The target was the transcriptional repressor SdpR from Planctomycetota: MAEPSRTPEIECAVFLKALGDPLRLQIVRGLQSGPLSVSDIALSLDQEIGVVSHHLRVLFHAHVVTTQRDGKFIYYSLSEDLLNPRTRKQLLDFGCCKLDIGPMTTH

The starting nanobody, numbered sequentially rather than by an antibody scheme: QVQLQESGGGLVQAGGSLRLSCAASGTTISDKAMGWYRQAPGKQREWVAGIFSNGNTEYADFVKGRFTISRDNAKNTVFLQMNSLKPEDTAVYYCNRGGGGLLSGGYPWGKGTQVTVSS

Modelled complex:
Amino acid sequence: MAEPSRTPEIECAVFLKALGDPLRLQIVRGLQSGPLSVSDIALSLDQEIGVVSHHLRVLFHAHVVTTQRDGKFIYYSLSEDLLNPRTRKQLLDFGCCKLDIGPMTTH
Amino acid sequence: QVQLQESGGGLVQAGGSLRLSCAASGTTISDKAMGWYRQAPGKQREWVAGIFSNGNTEYADFVKGRFTISRDNAKNTVFLQMNSLKPEDTAVYYCNRGGGGLLSGGYPWGKGTQVTVSS
């Protein structure tokens, strides 16, 4: 049962705030291609591990990303709740709204 | 056109050492995050080591303490010193931008350099 105190505007604002940072949007674009570790993201962005970890924590708490442990590495993926199989991959579906973040980045 | 040329691979016995080189042409890599990757037959390419633009380095757990990434800005070249080699390190080794172009255009992959570690 959804909490009665949440409105669509509150839910959408949470996601928009989480994506309202250039580095976090870049991280999400990278995750469109599949799971990535903190090290993969940090090297790709040329940013310190601590900075990237902070941004990933923000995305995690907003439910934009999920984690999976593989040995000593933690991998981040876009939340399955945001990926609707019937929509284009660049569309993030928050239920309350949809955001087109553009085409997936290729290697 | 950007080209990456890997070299320095070869056949070596377990416990041995090799030093790989990655020379770039058509771009400057001294101010960029760069990484080494490897691909064994039938496996996906995997990240091994990286060097940030500020000179800081990171390593995959399976090579920590054995491999060292470095860079010579004057030669536009990145190196991978590989010590205490194991048969599991057998692969073709490649260099590229950090994350292989995750957020910005990666470079065309080079041919790589074969490293073969016999037991």
């Amino acid at each position: 049962m959804a909490e009665p105190s949440r409105t669509p505007e509150i839910e959408c604002a949470v996601f928009l705030k989480a994506l309202g940072d250039p580095l976090r949007l870049q991280i999400v674009r990278g995750l469109q291609s599949g799971p990535l570790s903190v090290s993969d993201i940090a090297l790709s962005l040329d940013q310190e591990i601590g900075v990237v970890s902070h941004h990933l924590r923000v995305l995690f708490h907003a439910h934009v990303v999920t984690t999976q442990r593989d040995g000593k590495f933690i991998y981040y993926s876009l939340s399955e709740d945001l990926l609707n199989p019937r929509t284009r991959k660049q569309l993030l579906d928050f239920g309350c709204c949809k955001l087109d973040i553009g085409p997936m980045t290729t290697h | 056109q950007v080209q990456l040329q890997e070299s320095g691979g070869g056949l070596v016995q377990a416990g041995g050492s090799l030093r790989l080189s990655c020379a770039a042409s058509g771009t400057t890599i001294s101010d960029k995050a760069m990484g080494w990757y490897r691909q064994a037959p039938g496996k996906q390419r995997e990240w091994v080591a990286g060097i940030f633009s500020n000179g800081n380095t990171e390593y995959a757990d399976f090579v920590k303490g054995r491999f060292t990434i470095s860079r010579d800005n004057a030669k536009n070249t990145v190196f991978l010193q590989m010590n205490s080699l194991k048969p599991e390190d057998t692969a073709v080794y490649y260099c590229n931008r950090g994350g292989g172009g995750l957020l910005s255009g990666g470079y065309p992959w080079g041919k790589g350099t074969q490293v073969t570690v016999s037991s």

All structures and effects below were computed, not measured, with each outcome coming from a comparison of predicted interfaces.

## Step 1: E58P

Seemingly, the E58P variant's predicted affinity was far lower than the starting design's. E58, in the binder's CDR2, had rested against target I49, and with proline no reliable binding arrangement emerged. Proline restricts the backbone and removes its NH, which may have distorted this stretch.

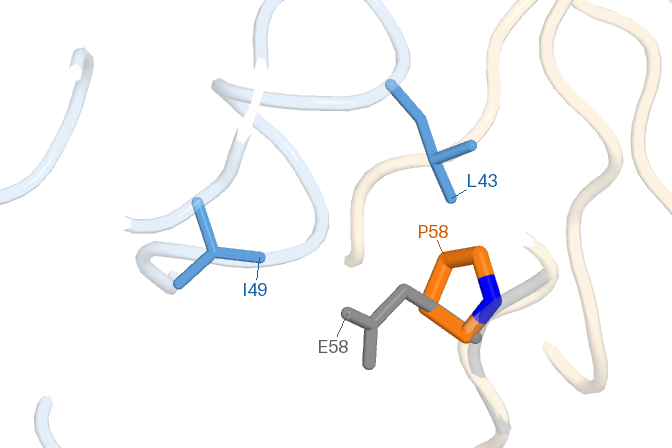
E58P overlaid on the earlier pose near L43 and I49, with the old side chain gray, the new one orange and target residues blue. Dashes in these pictures mark polar contacts in a single prediction; a bond that most other predictions lack is treated as absent in the text.

## Step 2: N54R and G99A

So here's the deal with the N54R/G99A variant: it was predicted to bind better, and it became the working design. Position 54 in CDR2 had no lasting target contact either way. In CDR3, G99 had only grazed target L43 and S44, whereas A99 leaned on L36 and made a backbone hydrogen bond to D40.

The binder also shifted. Its framework Y37 gained a hydrogen bond to target D40 and its F62 met K72 and F73, while its W47 left L43 and its D61 left F73. The contacts pointed toward A99, but neither swap was tested alone.

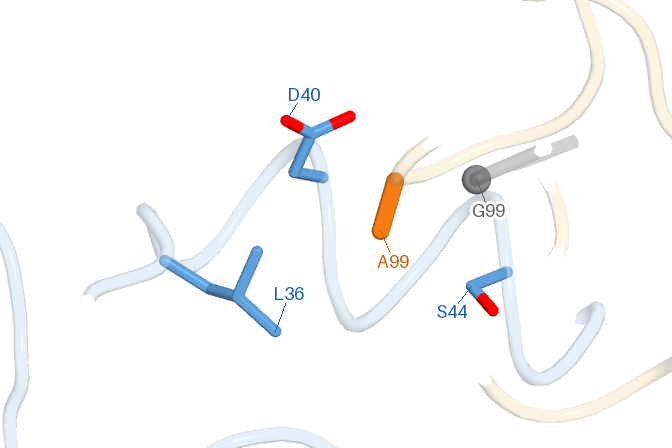
G99A with target L36, D40 and S44.

## Step 3: G98E and L103I

There was reason to expect that G98E with L103I would make binding much weaker. In CDR3, G98 had hydrogen-bonded through its backbone to target S44, and L103 had covered G30, S44 and L45. The variant could not be placed with confidence. Glutamate near target D40 might have been repelled, though the blame could lie with either swap.

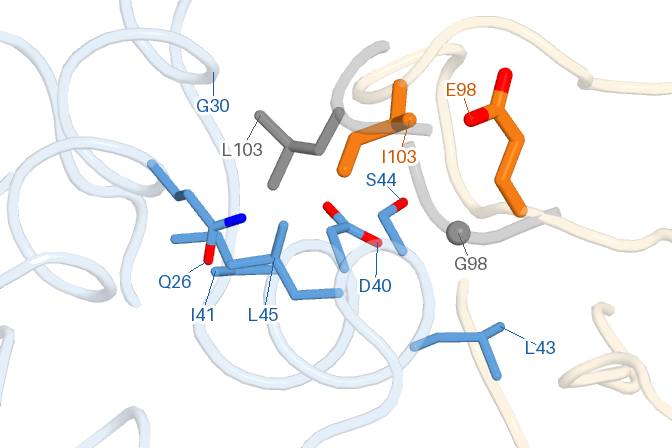
L103I and G98E with target residues including G30, D40, S44 and L45.

## Step 4: G50F

If I had to sum up the prediction for G50F in a word, it'd be worse, and by a lot. G50 in CDR2 had just brushed target L43, and phenylalanine left the docking uncertain. Glycine's lack of a side chain probably left room that the target needed.

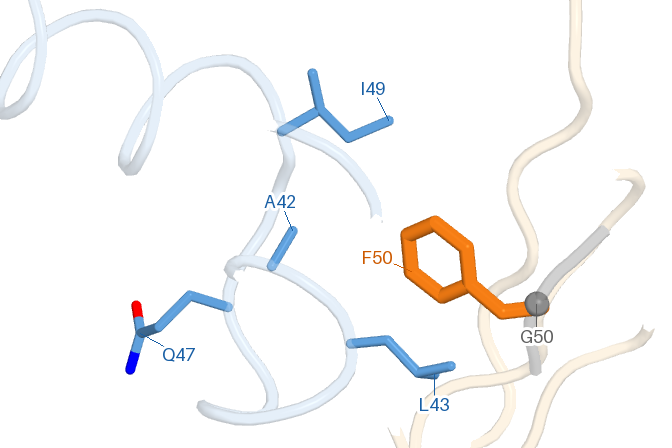
G50F with target A42, L43, Q47 and I49.

## Step 5: G98L and G105Y

The G98L/G105Y variant's modelled affinity seemed far below the working design's. Binder G98 had held the backbone bond to target S44, while G105, further along CDR3, had no regular contact. No dependable complex appeared, perhaps because replacing two glycines with bulky residues reshaped the loop.

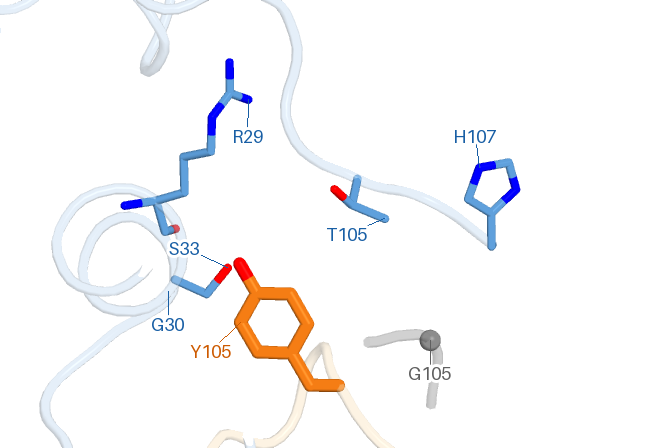
G105Y overlaid on the earlier pose near target R29, G30 and S33.

## Step 6: E58W

Here's the deal with E58W: it was predicted to bind far worse. A large ring might look like a good partner for target I49, which E58 had touched, but the variant found no convincing fit. With proline also failing here, glutamate's flexibility or charge may have mattered, though that one contact didn't explain it.

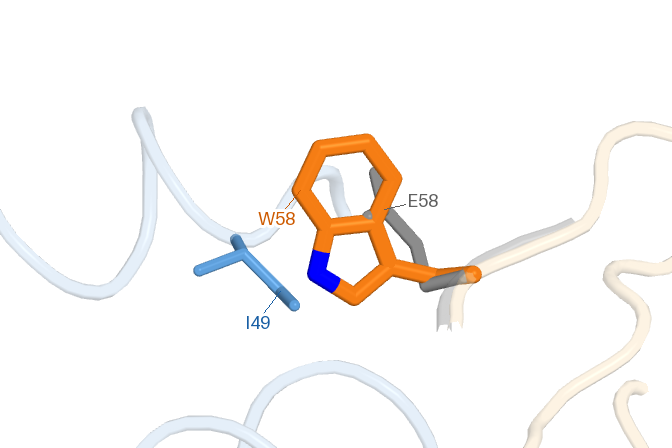
E58W overlaid on the earlier pose beside target I49.

## Step 7: F52N

There were grounds to expect that F52N would weaken binding greatly. The CDR2 phenylalanine had lain across target A42, L43 and D46, and without it the binder's position became unreliable. Small, polar asparagine presumably couldn't replace that broad nonpolar cover.

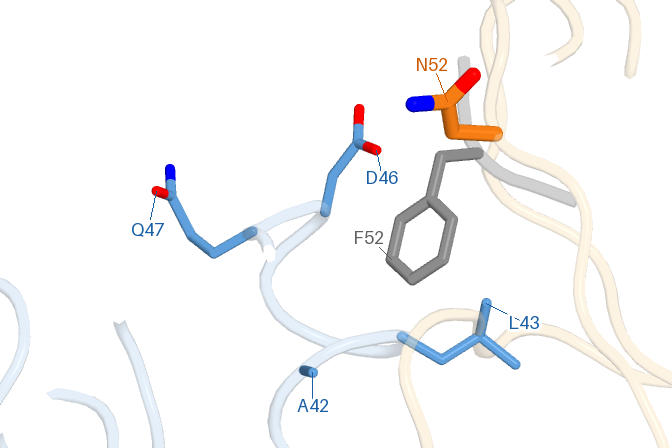
F52N overlaid on the earlier pose near target A42, L43 and D46.

## Step 8: G98I and L102I

In a word, the prediction for G98I with L102I was worse, drastically so. The swaps replaced the CDR3 glycine bonded to target S44 and a leucine resting on S33, and no trustworthy arrangement resulted. Isoleucine branches right next to the backbone, so either could have strained the loop.

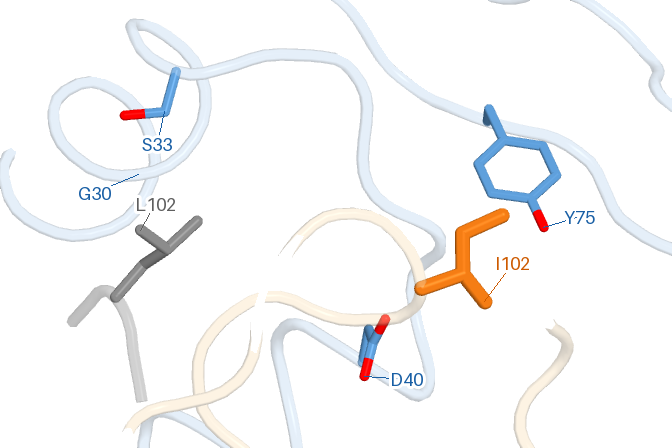
L102I overlaid on the earlier pose near target G30 and S33.

## Step 9: E58M, G98K and L103W

Seemingly, the E58M/G98K/L103W variant's computed affinity was much lower. The original residues had met target I49, S44 and the G30/S44/L45 patch, respectively, and the variant had no clear binding mode. Since binder positions 58 and 98 had both figured in earlier losses, this said little about tryptophan at 103.

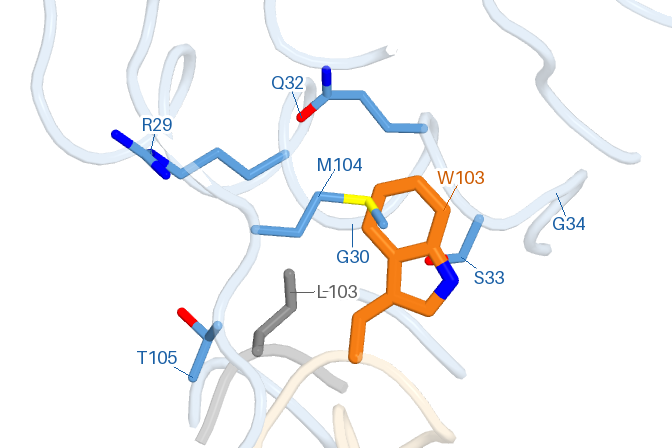
L103W overlaid on the earlier pose near target R29, G30 and S33.

## Step 10: G98A

So here's the deal with G98A: it was modelled as binding far worse. One added methyl group, on the residue bonded to target S44, was enough to leave the complex in doubt. That suggested a tight constraint on space or backbone shape, which could also account for the earlier losses involving binder position 98.

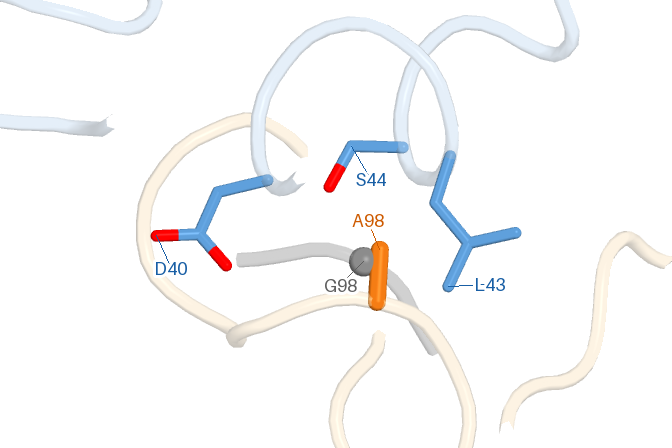
G98A with target D40, L43 and S44.

## Step 11: L103Y

There was reason to expect that L103Y would make binding stronger, and it joined the working design. Tyrosine kept leucine's contacts with target G30, S44 and L45, reached Q26, and hydrogen-bonded to the backbone of Q26 and G30. A flat ring with a polar tip likely suited this helix, where glycine leaves the main chain exposed.

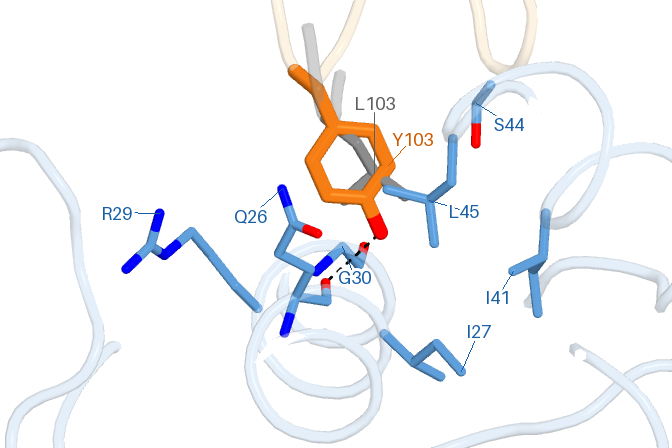
L103Y with target residues including Q26, G30, S44 and L45.

## Step 12: G50M and S53V

If I had to sum up G50M with S53V, the predicted verdict would be much worse. In CDR2, G50 had sat at the edge of target L43, and S53 had hydrogen-bonded to D46 through both backbone and side chain. The variant couldn't be docked reliably. Valine lacks serine's hydroxyl and methionine may have crowded L43, so either could have been responsible.

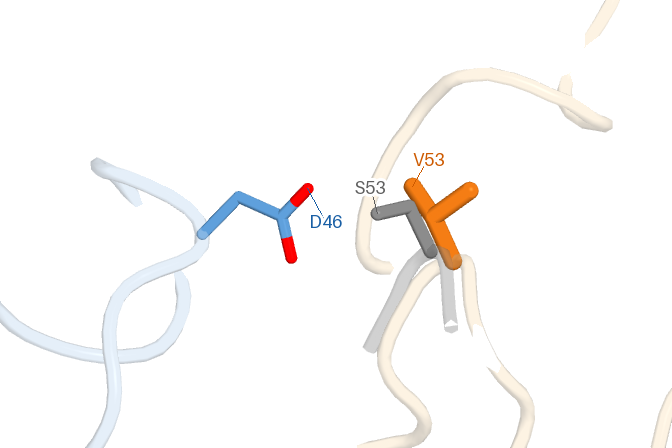
S53V overlaid on the earlier pose beside target D46.

## Step 13: G98P, A99G and G100L

The G98P/A99G/G100L variant's predicted affinity appeared higher, and it became the working design. G100 had lacked any consistent contact, but L100 nestled among target Q26, G30, L36, I41, S44 and L45 and made a backbone hydrogen bond to S44. Binder G98, by then only skimming the target, became a proline pressed against D40 and L43. Restoring glycine at 99 gave up the backbone bond to D40.

In the framework, Y37, Q44 and W47 picked up target L43, F73 and I49, respectively, while F62 left K72 and F73. Binder L102 also left G30.

Filling the largely nonpolar hollow between two target helices was a plausible source of the gain, though no swap was isolated. Proline was accepted at 98 where alanine had not been, so size alone wasn't the rule. Perhaps the altered neighbors allowed a different loop shape.

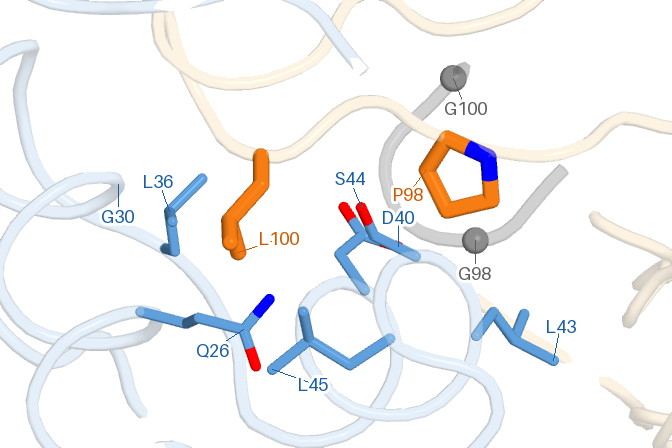
G100L and G98P, with the old binder overlaid on the new pose, near target G30, L36, D40, L43, S44 and L45.

## Step 14: L100I

Here's the deal with L100I: it was predicted to bind worse. Isoleucine kept most of the hollow's contacts but lost target Q26 and the backbone bond to S44. Further off, binder F52 and N56 lost target E48, and binder Q44 lost F73. The two side chains are equally large, so leucine's shape probably made the difference.

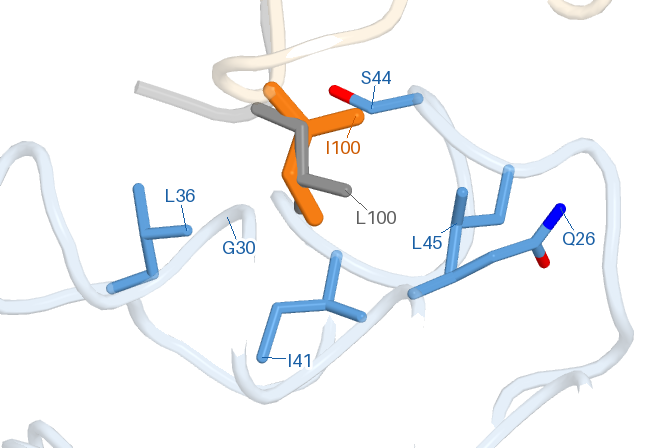
L100I with target Q26, G30, L36, I41, S44 and L45.

## Step 15: P98L

There was cause to expect that P98L would make binding far weaker. Proline had fitted against target D40 and L43, and leucine gave no credible complex. The compact ring may have held CDR3 in a bend that a longer, freer side chain couldn't maintain.

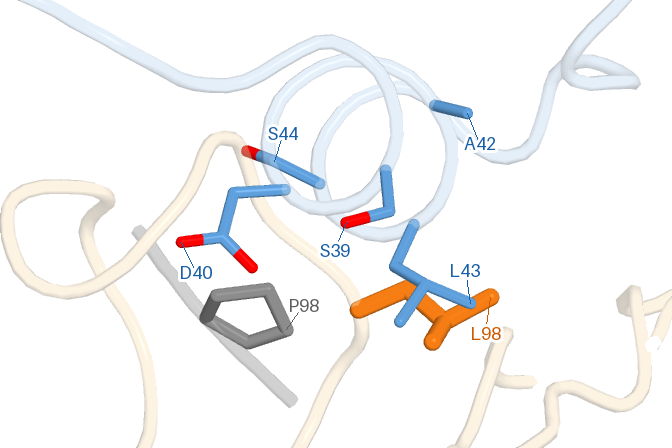
P98L overlaid on the earlier pose near target D40, L43 and S44.

## Step 16: N56H and L102N

In a word, the prediction for N56H with L102N was neutral, so the working design stood. In CDR2, histidine traded asparagine's hydrogen bond to target E48 for simple contact. N102 kept leucine's backbone bond to target S33 and its contacts with S33 and M104, suggesting that this spot didn't need a greasy side chain. Binder E58 lost a bond to the I49 backbone but also escaped a like-charge approach to E48, changes that may have offset each other.

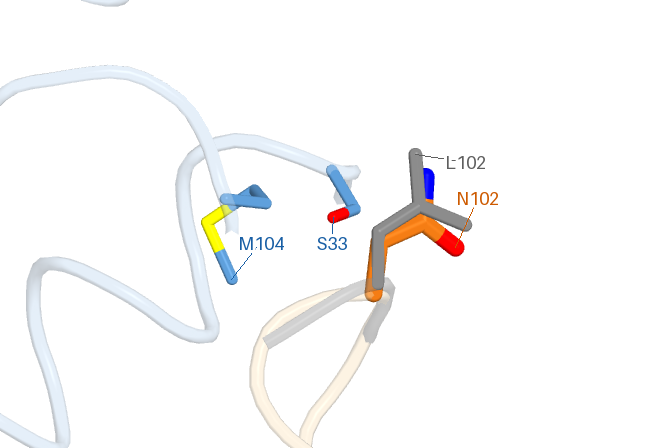
L102N with target S33 and M104.

## Step 17: N56H

Seemingly, N56H alone left the predicted affinity about the same, and it wasn't kept. Histidine again touched target E48 without the hydrogen bond, so that bond looked dispensable. Peripheral contacts shuffled too: binder F62 and Y103 gained target K72 and H107, while binder Y37 lost L43 and binder Q44 lost D70 and F73.

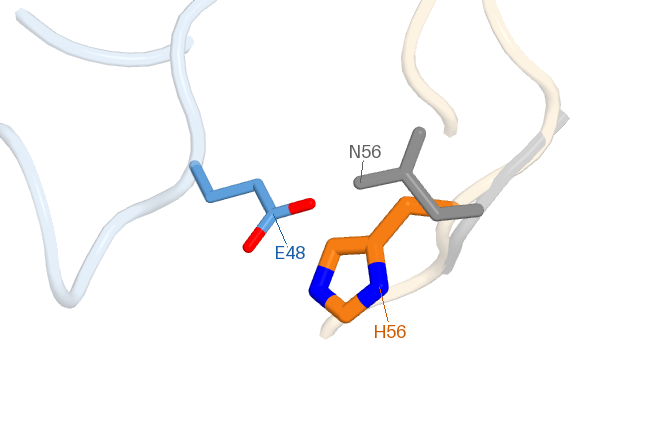
N56H beside target E48.

## Step 18: R54N and L102N

So here's the deal with the R54N/L102N variant: it was computed to bind about the same, and the working design stayed. R54 had no stable contact, and N54 only grazed target E48. N102 kept the backbone bond to target S33 and added another hydrogen bond to it, but lost M104. Neither arginine at 54 nor leucine at 102 seemed essential.

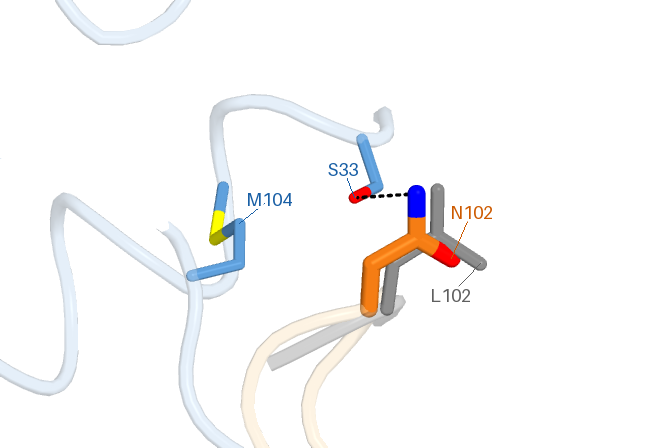
L102N next to target S33 and M104.

## The resulting design

The best design overall came from step 13 and carried N54R, G98P, G100L and L103Y. It was predicted to bind far better than the start, with moderate confidence in its interface.

Its sequence: QVQLQESGGGLVQAGGSLRLSCAASGTTISDKAMGWYRQAPGKQREWVAGIFSRGNTEYADFVKGRFTISRDNAKNTVFLQMNSLKPEDTAVYYCNRPGLGLYSGGYPWGKGTQVTVSS

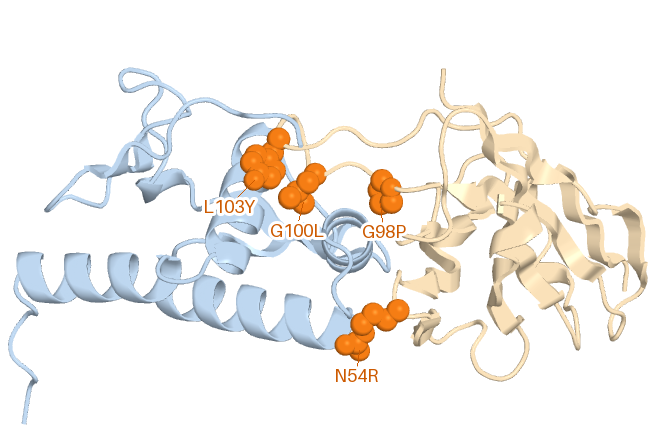
The whole final complex, with the target pale blue, the binder pale orange and side chains differing from the start as orange spheres.

## What the target wants

The predictions favored a binder that grips the target's helix around D40 to D46 with both CDR2 and CDR3. In CDR3, that meant leucine at 100 filling the hollow lined by target G30, L36, I41 and L45, and compact proline at 98 against D40 and L43. Tyrosine was favored at 103, where it ended up against target Q26 and R29.

In CDR2, they favored an aromatic F52 over target A42 and L43, glycine at 50, and glutamate at 58 beside target I49. S53 kept its hydrogen bonds to target D46, though it was never swapped alone. Binder positions 54, 56 and 102 tolerated the polar alternatives tried.

The predictions argued against bulk at binder position 50, a small polar residue at 52, proline or tryptophan at 58, and isoleucine at 100. At 98, every variant with something other than glycine or proline fared far worse.